# Editing a nanobody against an archaeal acylphosphatase

The surface covered by this nanobody lay where a helix runs beside the edge of a β-sheet, on the acylphosphatase of a Candidatus Woesearchaeota archaeon. Isoleucines and a valine sat there among lysines, glutamates and asparagines. All structures and outcomes below were computational predictions, and none was checked by experiment.

Target sequence: MITAQIIINGLVQGVSFRYYTKKTALSLGLTGFVKNLKDGSVEIVVRGNKDNINKLINWCKKGSEQAKVENVKIKEINLIEKFNLFEIRY

Starting nanobody: EVQLVESGGGLVEAGGSLRLSCVASGLTLSSTSLAWFRQVPGQEREFVSHIFSLLSSTYYADSVKGRFTISRDNAKNAMYLQMNELKPDDTAVYYCAASEWWDLKPKIPGGYDFWGQGTQVTVSS

The two are predicted to dock like this:
């Protein structure tokens, strides 16, 4: 069980990116959240199995159909917060 | 303060082997994006190899595939580059580089925040 912070840069807001991130994360049994940041990027904080987090990251490299992902940044983090499910945060 | 220190460089005959080490302080290498770059005077830094354990990600430049192996020892907080079948074209200053963030372009020097001082590798014919 690990926790990762993922930052997605590009044309990634207003293109259903968060909706499909949540759908993918739930199908992989991951917990955490996805949110839009003020600078136009998308933030994901995700906890779960390393292999399934890698699958989510691979999805993020392309993203939703309308998205144009320019970069994906990943950092392993230690976070005390516990998550029940995977949610969109505002 | 983060400090990266390379060692293991030197003079070796073509066909020989060297093992470079990069030991870190102020940064835990097990959770960082790590790379080796090399530089010949008058040229830009050239990507050699990269490792990031979270993604089980390793990459090698085409010129070193099959000859060089990147690895890490978490207990010693160290990264290594095993260099086999060395060629005169491998002559360069070798740098270790680190970032707390992995990104899509691990072969680009600008993605790394911390750099060692470099260690000279010279391969004679």

Numbering is sequential along each chain, with no antibody scheme applied. Every edit was made in the binder, and each mutant was built from and compared with the best design so far.

## S31N and L104I

The mutant carrying S31N and L104I was expected to be a weaker binder. In CDR1, N31 only grazed the target's E76, against which serine had rested. In CDR3, I104 kept the backbone pairing with the target's V72 but lost leucine's packing there and its backbone hydrogen bond to N71. Either edit could have been responsible.

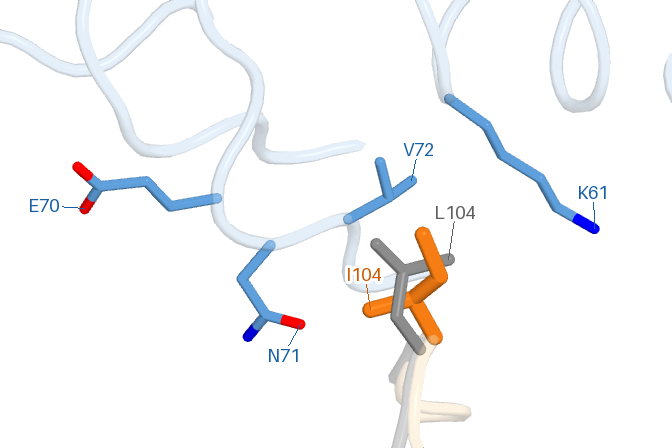
L104I beside K61, E70, N71 and V72, with the old side chain gray, the new one orange and target residues blue. In every panel, a dashed line is a polar contact in that particular model; a bond that most other predictions lack is treated as absent in the text.

## W101D

W101D was predicted to impair binding severely. The CDR3 tryptophan had lain across the target's sheet, touching Q5, I7, K73, I74 and K75, and with aspartate no reliable pose emerged. A small carboxylate probably could not replace a broad ring covering isoleucines and lysine stems, even with positive charges nearby.

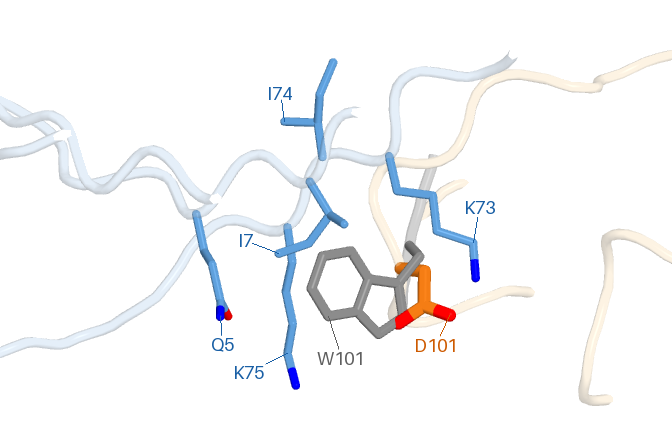
W101D laid onto the earlier pose, with target residues Q5, I7, K73, I74 and K75.

## S53M

Predicted binding diminished with S53M. This CDR2 position still hydrogen-bonded to the target's K50 through its backbone, and methionine added no contact. The binder's L55 lost touch with the target's I74, suggesting a small disturbance of the loop.

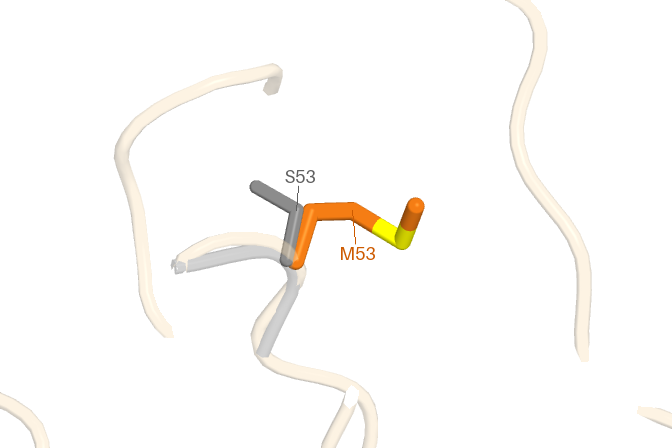
S53M, with no target residue close enough to draw.

## S31T and K105R

Together, S31T and K105R were predicted to improve binding, and both were carried forward. T31 rested against the target's E76 as serine had, while neither lysine nor arginine at CDR3 position 105 held a steady contact. The contacts did not explain the gain.

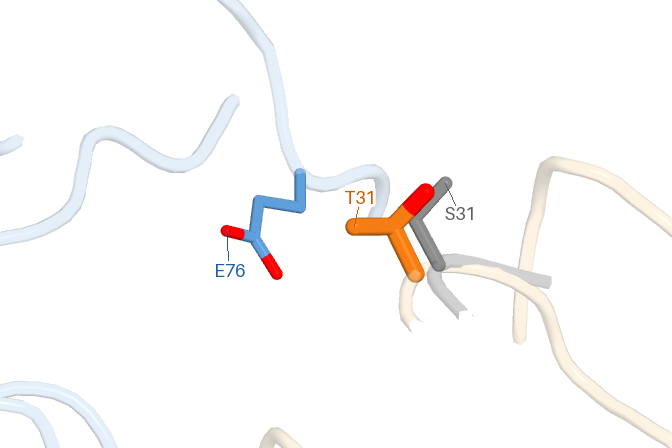
S31T next to the target's E76.

## F52I, S53E and L104W

Combining F52I, S53E and L104W gave a much weaker predicted binder. E53 formed a salt bridge with the target's K50 in place of serine's hydrogen bonds, and W104 extended its reach to V69 and E70. However, I52 lost phenylalanine's contact with the target's I74, the binder's L55 left I74 too, and T31 left E76. New contacts at the margins apparently could not offset these losses.

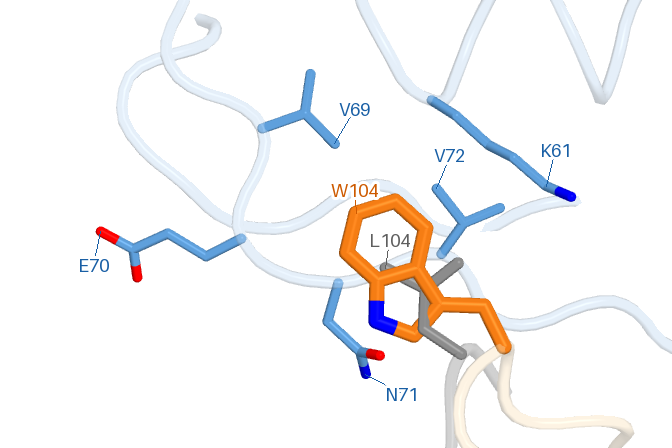
L104W among target residues K61, V69, E70, N71 and V72.

## G111V

G111V was expected to yield a stronger binder and joined the best design so far. Neither residue at this CDR3 position steadily touched the target, but the binder's D103 traded contact with the target's K73 for a hydrogen bond to N71. Valine, being less flexible than glycine, may have helped to shape the loop.

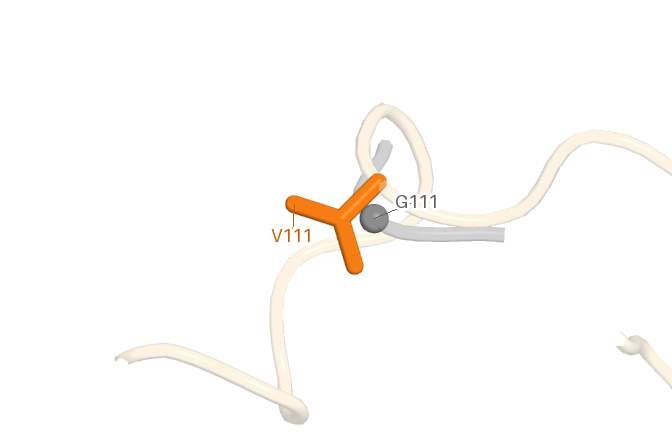
G111V, with no target residue near enough to show.

## F52L and L54F

F52L with L54F was predicted to diminish binding sharply. In CDR2, F54 kept leucine's contact with the target's I2, reached A4, I57 and I74, and made a backbone hydrogen bond to K50. Meanwhile, L52 made no lasting contact, and the binder's L55 moved from the target's I57 and I74 to N54. The new ring may have displaced its neighbour, although the loss of F52 could also account for the result.

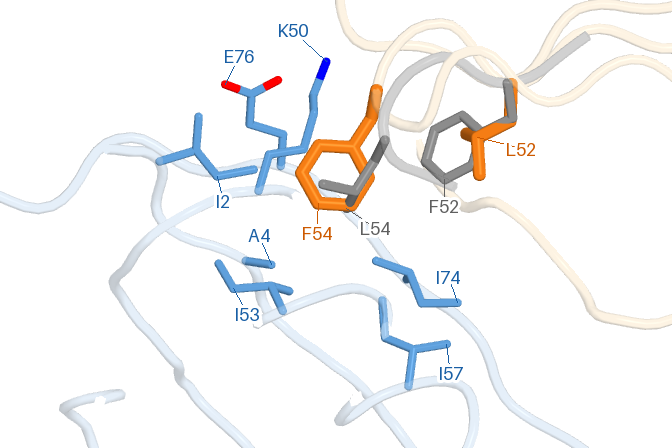
L54F and F52L, with target residues including I2, A4, K50, I57 and I74.

## F52I and W101D

The mutant pairing F52I with W101D was expected to be a far weaker binder. It lacked both aromatic side chains that had touched the target's I74 from these positions, and no dependable pose was found. Since W101D alone had already done this, little could be learned about F52I.

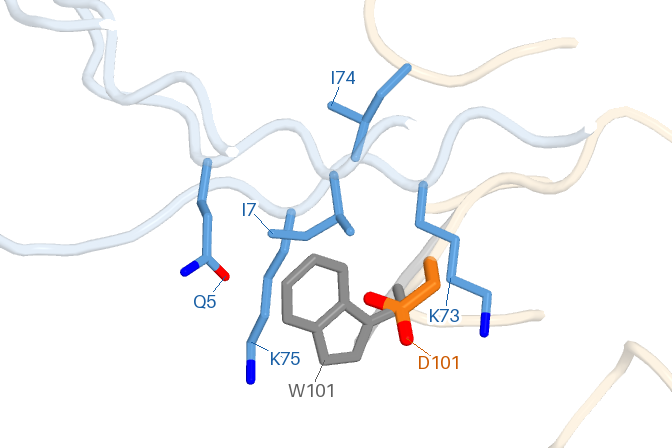
W101D with target residues Q5, I7, K73, I74 and K75.

## L104R

On its own, L104R was predicted to impair binding greatly. Leucine had touched the target's K61 and N71 and paired its backbone with V72. Arginine paired with E70 instead and formed a salt bridge there. The whole pose shifted, breaking the binder's contacts from T31 to E76, S53 to K50 and L55 to I74. The charge pair seemed to come at the cost of the original alignment along the strand.

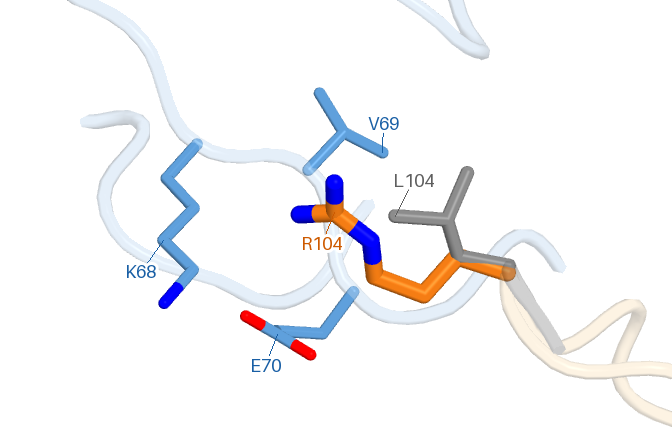
L104R near target residues K68, V69 and E70, with the old binder laid onto the new pose.

## L55G

A weaker binder was expected from L55G. Leucine had bridged the target's I57, on the helix, and I74, on the strand. Glycine offered only a backbone hydrogen bond to the target's N54, presumably leaving that hydrophobic patch less well covered.

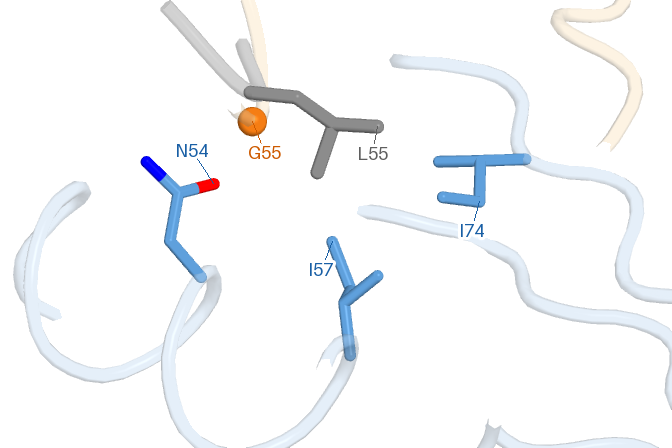
L55G beside target residues N54, I57 and I74.

## L55I

L55I left predicted binding essentially unchanged and was not kept. Isoleucine gave up the target's I57 for N54 but stayed against I74. Taken with the glycine result, this suggested that hydrophobic bulk on I74 mattered more than its exact shape.

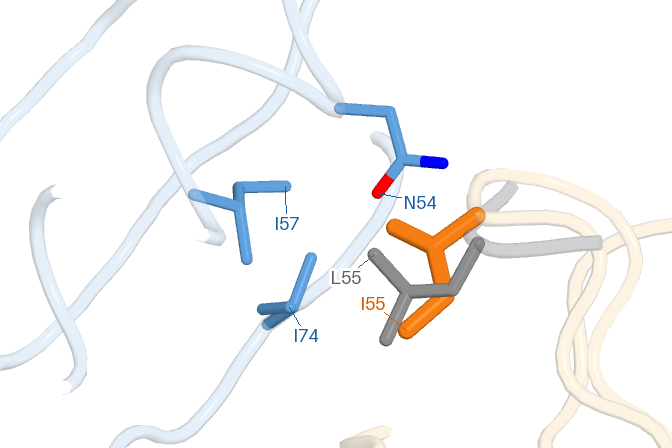
L55I with target residues N54, I57 and I74.

## F52H

F52H was predicted to diminish binding drastically. Histidine did not maintain phenylalanine's contact with the target's I74, and the binder's L55 lost it as well, as it had in the posed mutants with isoleucine or leucine at 52. A larger, six-membered ring may have been needed both to reach I74 and to support L55.

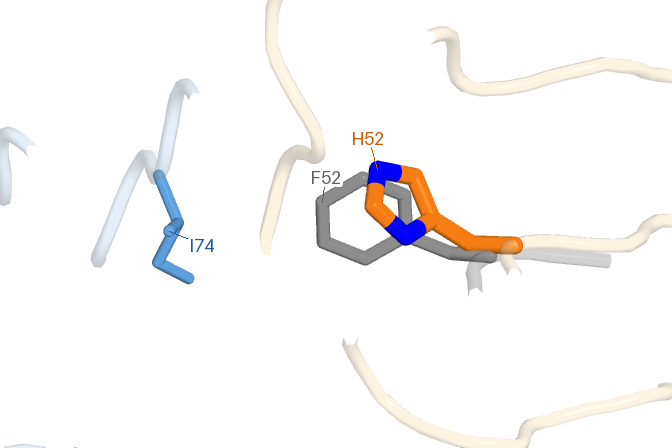
F52H near the target's I74.

## L54P, L104N and R105E

With L54P, L104N and R105E, the mutant was expected to be a much weaker binder. P54 left the target's I2 for E76, and E105 lost arginine's faint contact with N71. N104 kept the backbone pairing with V72 and added a side-chain hydrogen bond to that residue's backbone. Elsewhere, the binder's F52 parted from I74 and E100 from K75. Proline may have distorted CDR2, but no edit was isolated.

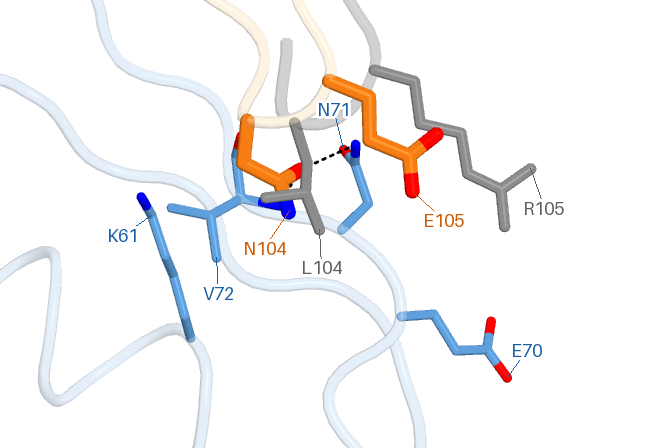
L104N and R105E with target residues K61, E70, N71 and V72.

## T32A, F52Y and L104S

T32A, F52Y and L104S were together predicted to boost binding, and all three were kept. Position 32 in CDR1 had no steady contact before or after. Y52 retained a six-membered ring but only brushed the target's I74, K75 and E76. S104 gave up the target's K61 and N71, kept the backbone pairing with V72 and added a hydroxyl hydrogen bond to its backbone, while the binder's R105 settled against N71. That extra bond may have helped, though N104 had made a similar one in a much weaker predicted binder, and the credit could not be divided.

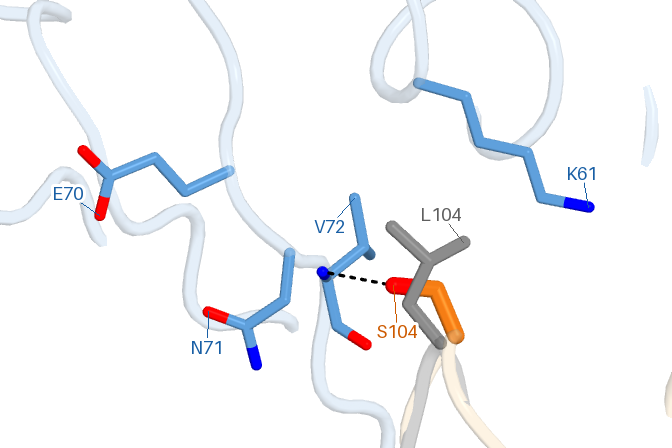
L104S beside target residues K61, E70, N71 and V72.

## S53Q

S53Q made no appreciable difference to predicted binding, so serine stayed. Glutamine preserved the backbone hydrogen bond to the target's K50. Its length was tolerated, so size alone was unlikely to explain the earlier methionine result.

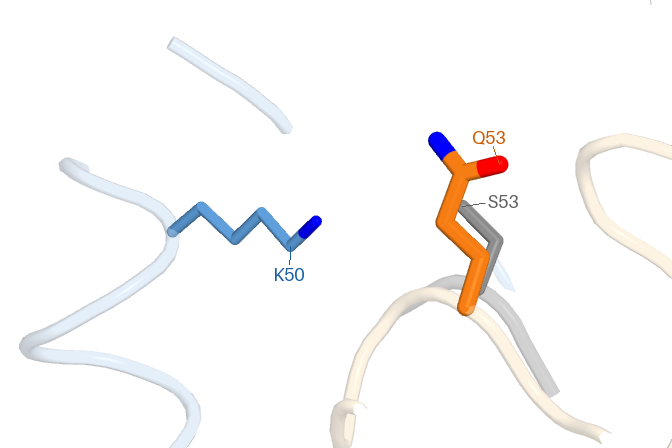
S53Q next to the target's K50.

## S56E and W101Y

S56E with W101Y was predicted to impair binding. In CDR2, serine had grazed the target's K50, whereas E56 brought a negative charge close to its D51. Y101 hydrogen-bonded to the target's Q5 and stayed against K73 and K75, but lost I7 and I74. Both charge repulsion and reduced hydrophobic cover were plausible causes.

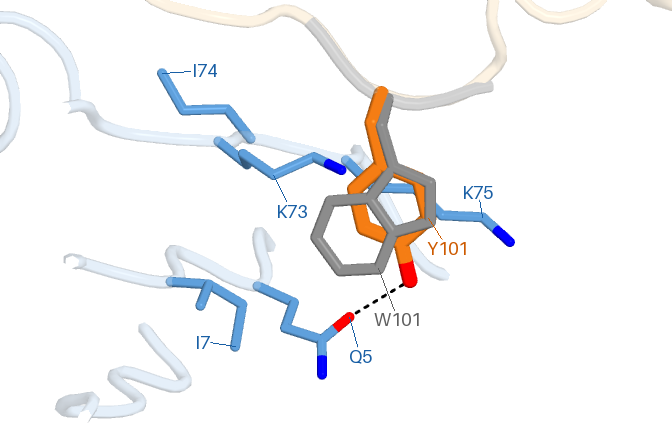
W101Y over target residues Q5, I7, K73, I74 and K75.

## L54A, W101F and D103E

A far weaker binder was predicted for L54A, W101F and D103E combined. The replaced residues had engaged the target at I2 and N54, across the sheet, and at N71, respectively. The mutant had no trustworthy pose, so the loss could not be traced to any one edit.

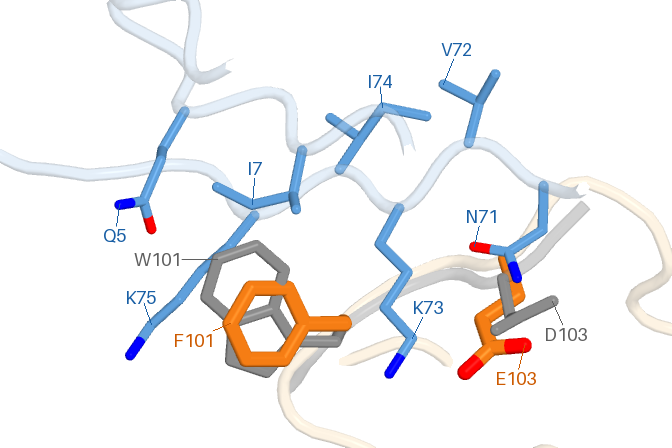
W101F and D103E with target residues Q5, I7 and N71 through K75.

## The final design and what the target wants

The best design overall carried S31T, T32A, F52Y, L104S, K105R and G111V. It was expected to be a far stronger binder than the starting nanobody, and its interface was modelled with confidence.

Final nanobody: EVQLVESGGGLVEAGGSLRLSCVASGLTLSTASLAWFRQVPGQEREFVSHIYSLLSSTYYADSVKGRFTISRDNAKNAMYLQMNELKPDDTAVYYCAASEWWDSRPKIPGVYDFWGQGTQVTVSS

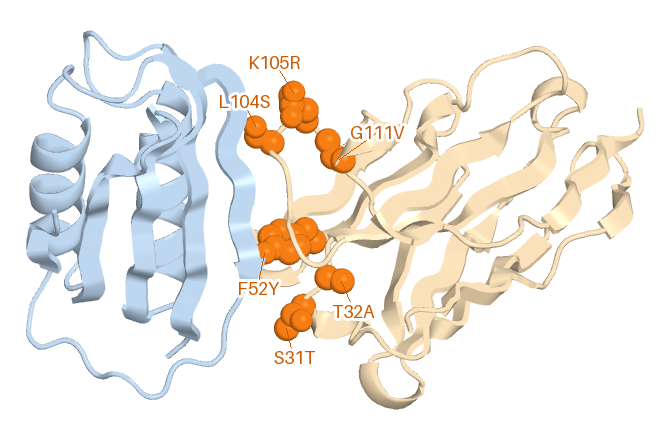
The final complex, with the target pale blue, the binder pale orange and side chains that differ from the start as orange spheres.

The predictions favored a binder that paired with the target's edge strand and covered the hydrophobic surface around I74. In CDR3, W102 and position 104 made the backbone pairings, with I74 and V72 respectively, and a small hydroxyl side chain sufficed at 104. Position 101 favored tryptophan's broad ring, as every mutant that replaced it fared worse. At the rim, the binder's E100 formed a salt bridge with K75, D103 hydrogen-bonded to N71 and T31 rested against E76.

In CDR2, the predictions favored phenylalanine or tyrosine at 52, serine or glutamine at 53, and leucine or isoleucine at 55. Leucine remained at 54, against the target's I2, although it was never edited alone. Away from the interface, valine was preferred to glycine at 111.

The predictions argued against aspartate at 101, histidine at 52, methionine at 53, glycine at 55, arginine at 104 and, less certainly, an acidic residue near the target's D51. Every mutant in which position 55 lost contact with I74 was expected to be a weaker binder, even when it gained a salt bridge elsewhere.